Mutating a nanobody against citryl-CoA lyase

The target was citrate lyase subunit beta/citryl-CoA lyase.

Target sequence: MTPRSYLYVPADQPRLLAGAAGRGADALIVDLEDAVAVPHKGSARTAAAGYLDTGTAWVRINADAVAEDLAAVADRPGLAGLVVPKAEPALLSEVDRLLESRDVPVLALLETARGLRDLHAVAGSPRVVRLGLGEADLTGELHLRPGPDRVELWPIRSAVVVASAAAGLLPPVGPVHTEVRDLSALERTTELLLRQGFRARTAITPTQVATINAVFTPSPEEVERARATVALLSGSTGVAVDADGRMVDEAVVRSAREVLARSDRLQEQ

Starting nanobody, numbered sequentially along the chain: QLQLVESGGGLVQAGGSMRLSCAASRNFTFVLMGWHRQAPGKQRELVAKIEDGEINYADSVKGRFTISRDNTKNTVYLQMNSLKVEDTAVYYCAAQWKYTGRLYWGQGTQVTVSS

Predicted structure:
């Protein structure tokens, strides 16, 4: 199943870990990085390892402590994959080397200027199956002052979407929404990400999960329209016109098939 | 990135046999491994695949070719018997990693069957 939502859970919060699977997220990210203060990194590794003995999650590692983090989690049965923050080709090569023969995928976060400079190498790195964005880190490093629509970041979003498609990766994961009490803004910004080519988003609180899932779930109306579009070219090699007078060709049918594929994957649950 | 390396191709007389091998550079869990071929001026076509434990052959090779897989080395084999001139093609290894929906391809190995 391709996740629509990834819920961050700080690894040093065992009560949150215990309840996290019941909050509706398609995937969990047990966080060893920014959500965990430096003095707590050791106990966080122990808690993450313990969770992964019976639970399933991705783990966000520390870029400056890869070996220690992997020693704790790489062999645990519940490890779904690694989220690599501040992803750059050298860091991803080190992760790959330390994982050896283990069958572990990587979600690479683009959140540094150097990572963006080397974006296509990041997307082509071993084990990378998906890209994500850390817009807070980028805003700080690039000295941006984004307005409410975050237009200053749209060229970066587009570059990540293109790099994902060019490397044959899953569509990228959208950045967190830091205004945790503003669910209508969460909905609008997630809808923008969907239109921009994203098919998932990270959540920082459980209250965001349902909204994220809903936006990335095709509506019954969208599914019906997609089925009608595919049917118009069924048995045809050319073009057709839909009920609204719009041209339907193979490109339009490809878009409709993607909608149906997302709907079908969700029904497999 | 993931590399698939074919070996075992070359020249063989009609009626002969040949075995192709393909090894993946990573020990990933592949849900599909298989072989395609492309003759000059033709489209690439499926020859044989193993997908989720099920084996499929193109009609043109059934009874003559056998695909097998060594999961401990992430290697797939194609045993080709009773070769015909029509089997002359570049043979490509294909694999699908369980975490992605795309096929990975090898660079191909030439098989030439002389009469």
């Amino acid at each position: 199943m391709t996740p629509r939502s990834y819920l961050y859970v700080p690894a040093d919060q065992p009560r949150l870990l215990a309840g996290a699977a019941g909050r509706g997220a398609d995937a969990l990210i047990v966080d060893l990085e920014d959500a965990v203060a430096v003095p707590h990194k050791g106990s966080a590794r122990t808690a993450a390892a313990g969770y992964l003995d019976t639970g399933t999650a991705w783990v966000r590692i520390n870029a400056d402590a890869v070996a220690e983090d992997l020693a704790a989690v790489a062999d645990r049965p519940g490890l779904a994959g690694l989220v690599v923050p501040k992803a750059e080709p050298a860091l991803l090569s080190e992760v790959d080397r330390l994982l050896e023969s283990r069958d572990v995928p990587v979600l690479a976060l683009l959140e540094t200027a150097r990572g963006l400079r080397d974006l296509h190498a990041v997307a082509g790195s071993p084990r990378v199956v998906r890209l994500g964005l850390g817009e807070a880190d980028l805003t700080g490093e690039l000295h941006l002052r984004p307005g409410p629509d975050r237009v200053e970041l749209w060229p970066i979003r587009s570059a990540v979407v293109v790099a994902s498609a060019a490397a044959g990766l899953l569509p990228p994961v959208g950045p967190v929404h830091t205004e945790v009490r503003d669910l209508s803004a969460l909905e609008r910004t997630t809808e923008l990400l969907l239109r921009q080519g994203f098919r998932a988003r990270t959540a920082i609180t459980p209250t965001q999960v349902a909204t994220i899932n809903a936006v990335f779930t095709p509506s019954p109306e969208e599914v019906e329209r997609a089925r009608a579009t595919v049917a118009l070219l069924s048995g045809s090699t050319g073009v057709a016109v839909d009920a609204d007078g719009r041209m339907v060709d193979e490109a339009v049918v490809r878009s409709a098939r993607e909608v149906l594929a997302r709907s079908d994957r969700l029904q497999e649950q | 990135q993931l590399q698939l390396v074919e070996s075992g191709g070359g020249l063989v007389q009609a009626g002969g046999s040949m075995r192709l091998s393909c090894a993946a550079s990573r020990n990933f869990t592949f849900v599909l491994m298989g072989w395609h071929r492309q003759a000059p001026g033709k489209q690439r076509e499926l020859v044989a695949k193993i997908e989720d434990g099920e084996i499929n052959y193109a009609d043109s090779v059934k009874g003559r070719f056998t695909i097998s897989r060594d999961n401990t080395k992430n290697t797939v084999y194609l045993q080709m018997n009773s070769l015909k001139v029509e089997d002359t093609a570049v043979y490509y290894c294909a694999a699908q990693w369980k975490y992605t929906g795309r096929l990975y391809w090898g660079q191909g190995t030439q098989v030439t069957v002389s009469s």

None of these binders was made or tested; their structures and binding effects are all predictions.

The first mutant carried Arg102→Asn in the binder's CDR3 loop. The arginine had hydrogen-bonded to the backbone of target Ala167 and rested against Gly168. After the mutation, the binder was predicted to lose affinity relative to the starting design, which remained the incumbent. The mutant could not be placed reliably, but asparagine was probably too short to reach that backbone.

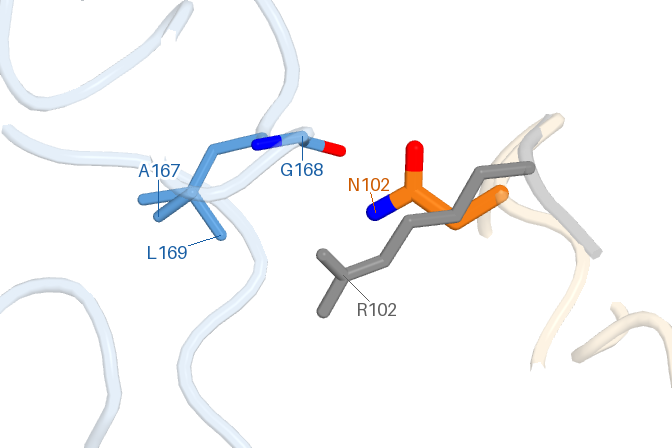
Arg102→Asn overlaid on the earlier pose, with the old side chain gray, the new one orange, and target Ala167, Gly168 and Leu169 blue. These views use one predicted model apiece and draw its polar contacts as dashes; a bond that most other predictions lack is treated as absent in the text.

Next came Thr29→Ile in CDR1 with Tyr99→Asn in CDR3. The threonine had hydrogen-bonded to target Asp103 through both backbone and side chain, while the tyrosine lay against Asp103 and Pro105. The pair was predicted to make a far poorer binder than the incumbent, and no dependable pose emerged. Isoleucine has no hydroxyl to offer the aspartate, which may have mattered, though this mutant could not separate the two changes.

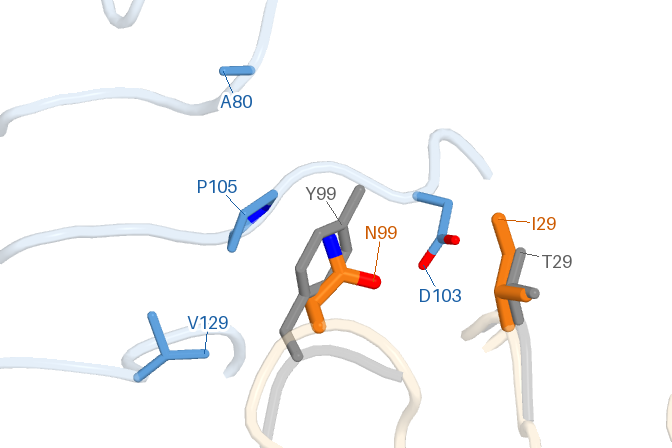
Thr29→Ile and Tyr99→Asn overlaid on the earlier pose, near target Asp103, Pro105 and Val129.

Lys98→Asp changed a CDR3 residue that only grazed target Asp103. According to the prediction, it made the binder much worse at holding the target. The binding geometry was uncertain, but a reasonable inference is that replacing a positive charge with a negative one beside Asp103 turned attraction into repulsion.

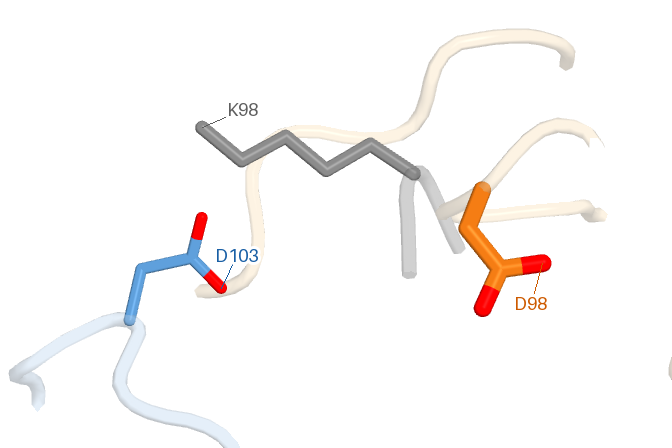
Lys98→Asp overlaid on the earlier pose, beside target Asp103.

Trp97→Glu and Tyr99→Val replaced two CDR3 aromatics together. The tryptophan had hydrogen-bonded to target Asp103 and pressed against Pro105 and Arg127; the tyrosine also touched Asp103 and Pro105. Predicted affinity fell steeply, and the complex could not be modelled with confidence. Lost ring surface and another acid near Asp103 were both plausible causes.

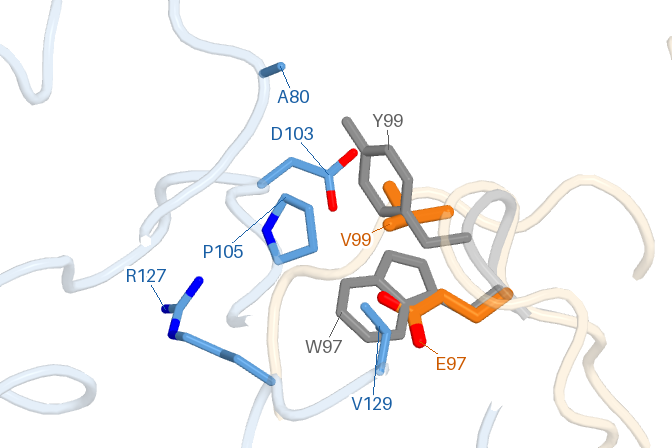
Trp97→Glu and Tyr99→Val overlaid on the earlier pose, near target Asp103, Pro105 and Arg127.

Another mutant combined Phe28→Asp with Tyr99→His. The phenylalanine, in CDR1, had leaned on target Arg127, and the tyrosine on Asp103 and Pro105. The computed verdict was a badly impaired binder, without a trustworthy pose. Aspartate might have paired with Arg127, but any such benefit seems to have been outweighed by the cost of one or both replacements.

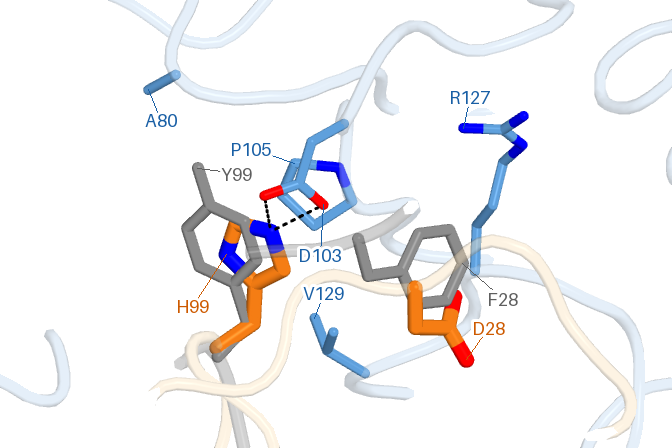
Phe28→Asp and Tyr99→His, with target Asp103, Pro105 and Arg127.

Arg102→Ser returned to the binder arginine that met target Ala167 and Gly168. The predicted change in binding was a decrease, so the starting design still stood. No new contacts could be assigned securely. Serine, like asparagine, can form hydrogen bonds, which suggested that this position needed arginine's length or charge as well.

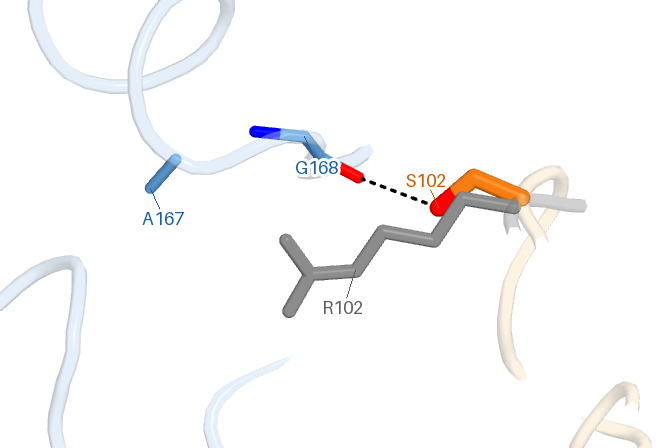
Arg102→Ser, with target Ala167 and Gly168.

Phe28→Trp enlarged the CDR1 ring that rested on target Arg127. With this mutation, the binder was expected to gain affinity, and it became the incumbent. Trp28 lay against target Asp103, Pro126 and Arg127 and hydrogen-bonded to the backbone of the target's own Arg102. Elsewhere, binder Thr100 met target Val129, and binder Arg102 bonded to the backbone of target Pro126. Tryptophan probably helped by supplying both a broader face and a ring NH donor, which phenylalanine lacks.

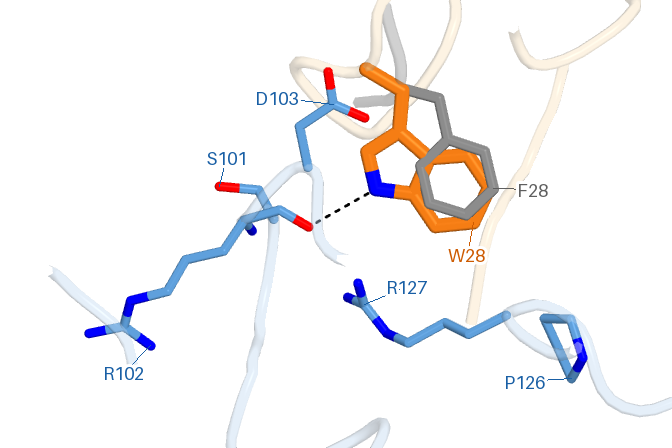
Phe28→Trp, with target Arg102, Asp103, Pro126 and Arg127.

Trp97→Met altered a CDR3 residue that now touched target Asp103, Val104, Pro105, Arg127 and Val129, with a hydrogen bond to Asp103. The result was modelled as a far poorer binder than the incumbent, with no reliable placement. Methionine is hydrophobic, but its flexible chain presumably could replace neither the flat ring nor the hydrogen bond.

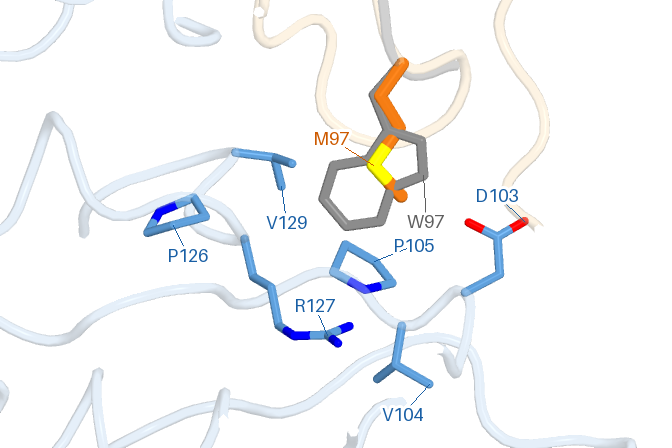
Trp97→Met overlaid on the earlier pose, near target Asp103, Val104, Pro105, Arg127 and Val129.

Gln96→Arg and Gly101→Glu arrived together in CDR3. The glutamine had made no lasting target contact, and the glycine only brushed target Gly168. The prediction had this mutant holding the target better, and both mutations were carried forward. Yet Arg96 found no consistent partner, Glu101 still just skimmed Gly168, and binder Arg102 lost its bond to target Pro126. The contacts did not explain the gain, and neither mutation could be credited alone.

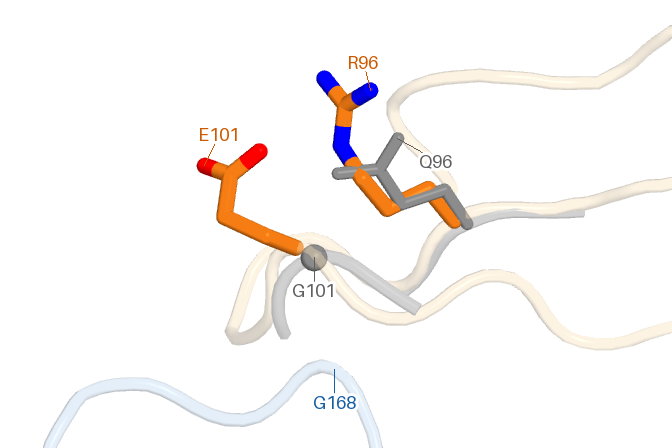
Gln96→Arg and Gly101→Glu, with target Gly168.

Tyr99→Asn then appeared by itself. In the incumbent, the tyrosine hydrogen-bonded to the backbone of target Asp103 and sat against Asp103 and Pro105. Computed affinity rose, making this the new incumbent. Asn99 hydrogen-bonded to target Thr2, binder Lys98 settled onto target Pro105 and Val129, and binder Glu101 formed a backbone-to-backbone bond with target Gly168, although Trp28 left target Pro126. The smaller residue may have let CDR3 seat more closely. Its earlier poor showing could therefore have reflected Thr29→Ile or the different surrounding sequence.

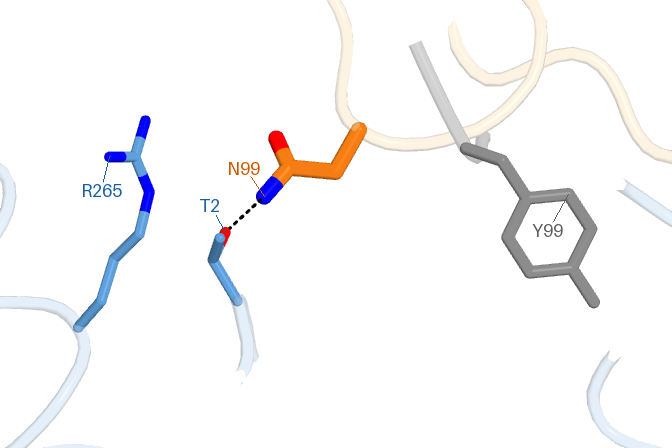
Tyr99→Asn, with the old binder overlaid on the new pose near target Thr2 and Arg265.

Trp28→Phe restored the original CDR1 ring, where tryptophan had bonded to the backbone of target Arg102 and touched Asp103 and Arg127. The predicted verdict was an impaired binder. Phe28 lay against target Ser101 and Arg127. Binder Arg26 and Arg102 gained bonds to the backbones of target Glu100 and Val128, respectively, while binder Tyr104 lost its bond to target Pro126. The reversal supported the idea that tryptophan's size and donor mattered, and Trp28 stayed.

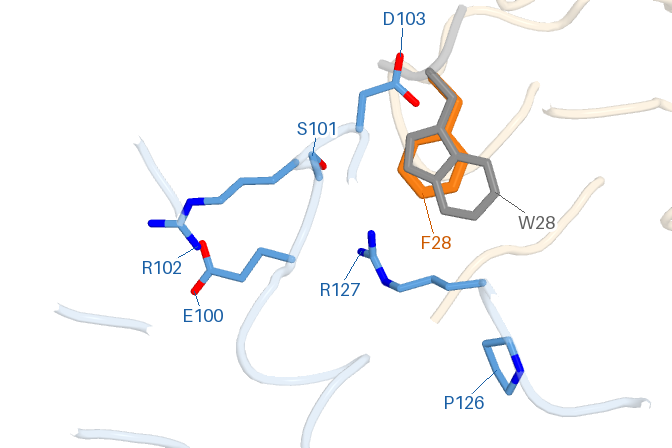
Trp28→Phe, with target Ser101, Arg102, Asp103 and Arg127.

Arg102→Phe and Tyr104→Met changed the end of CDR3. The arginine had hydrogen-bonded to the backbones of target Gly124, Ser125 and, through its own backbone, Gly168. The tyrosine had bonded to the backbone of target Pro126. The modelled change in binding was a large decrease, leaving no convincing pose. Neither new side chain can donate a hydrogen bond, a likely problem beside exposed backbone, though their separate effects were unresolved.

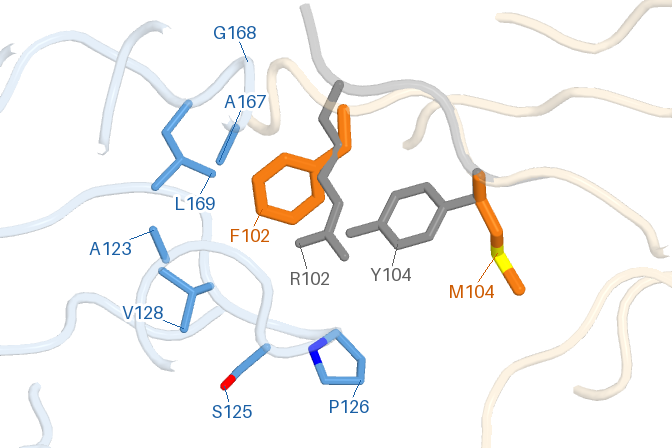
Arg102→Phe and Tyr104→Met overlaid on the earlier pose, near target Ser125, Pro126 and Gly168.

Arg26→Asp reversed a CDR1 charge. The arginine had formed a salt bridge with target Asp96 and touched Ser101, while sitting near the similarly charged Arg127. After the swap, the binder showed a predicted loss of affinity. Asp26 bridged to target Arg127 but now faced the like charge of Asp96. Binder Asn27 gained bonds to target Ser101, whereas Trp97 lost its packing against target Asp103, and Lys98 against Pro105 and Val129. Trading salt bridges may thus have loosened CDR3.

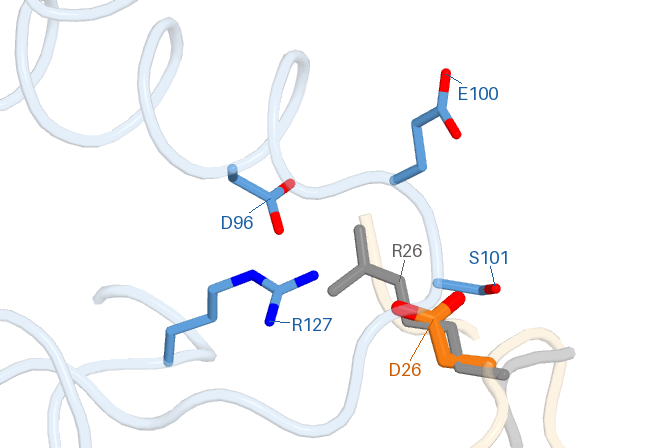
Arg26→Asp, with target Asp96, Glu100, Ser101 and Arg127.

Thr100→Ser removed a methyl group from the CDR3 residue resting on target Val129. Expected affinity fell relative to the incumbent. Serine scarcely reached Val129, binder Lys98 slipped off target Pro105 and Val129, and Trp28 lost its hydrogen bond, although Asn99 picked up target Asp103 and Pro105. The methyl probably provided a small hydrophobic contact that steadied the loop.

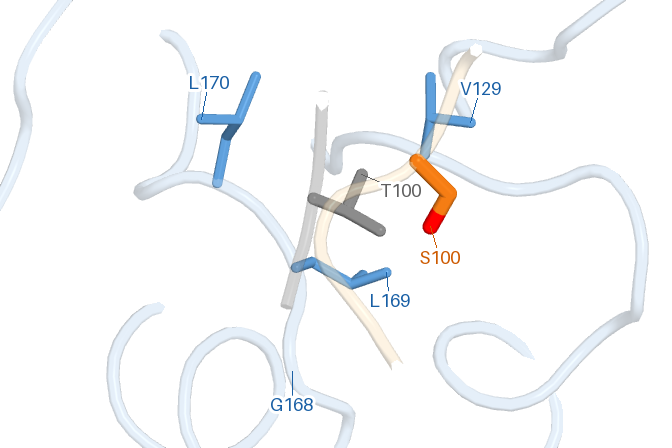
Thr100→Ser, with target Val129, Gly168, Leu169 and Leu170.

The best design carried Phe28→Trp, Gln96→Arg, Tyr99→Asn and Gly101→Glu. It was predicted to bind far better than the starting nanobody, with moderate confidence in the modelled interface.

Final sequence: QLQLVESGGGLVQAGGSMRLSCAASRNWTFVLMGWHRQAPGKQRELVAKIEDGEINYADSVKGRFTISRDNTKNTVYLQMNSLKVEDTAVYYCAARWKNTERLYWGQGTQVTVSS

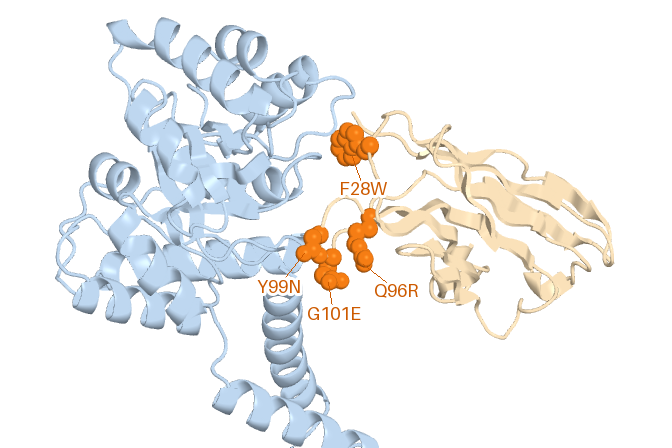
The whole final complex, with the target pale blue, the binder pale orange, and side chains that differ from the start as orange spheres.

Against this target, the predictions favored tryptophans at binder positions 28 and 97, each offering a broad ring and a hydrogen-bond donor around target Asp103 and Arg127. They favored binder Arg26 opposite target Asp96, Lys98 in a salt bridge with target Asp103, and Thr100 against target Val129. Binder Arg102 and Tyr104 supplied donors to exposed target backbone, and Thr29 to Asp103, though only the arginine was mutated alone. Asparagine was preferred to tyrosine at binder position 99 in the later sequence, and Arg96 and Glu101 were favored as a pair. The predictions disfavored aspartate at binder positions 26 and 98, smaller side chains at 28, 97 and 100, and short polar ones at 102.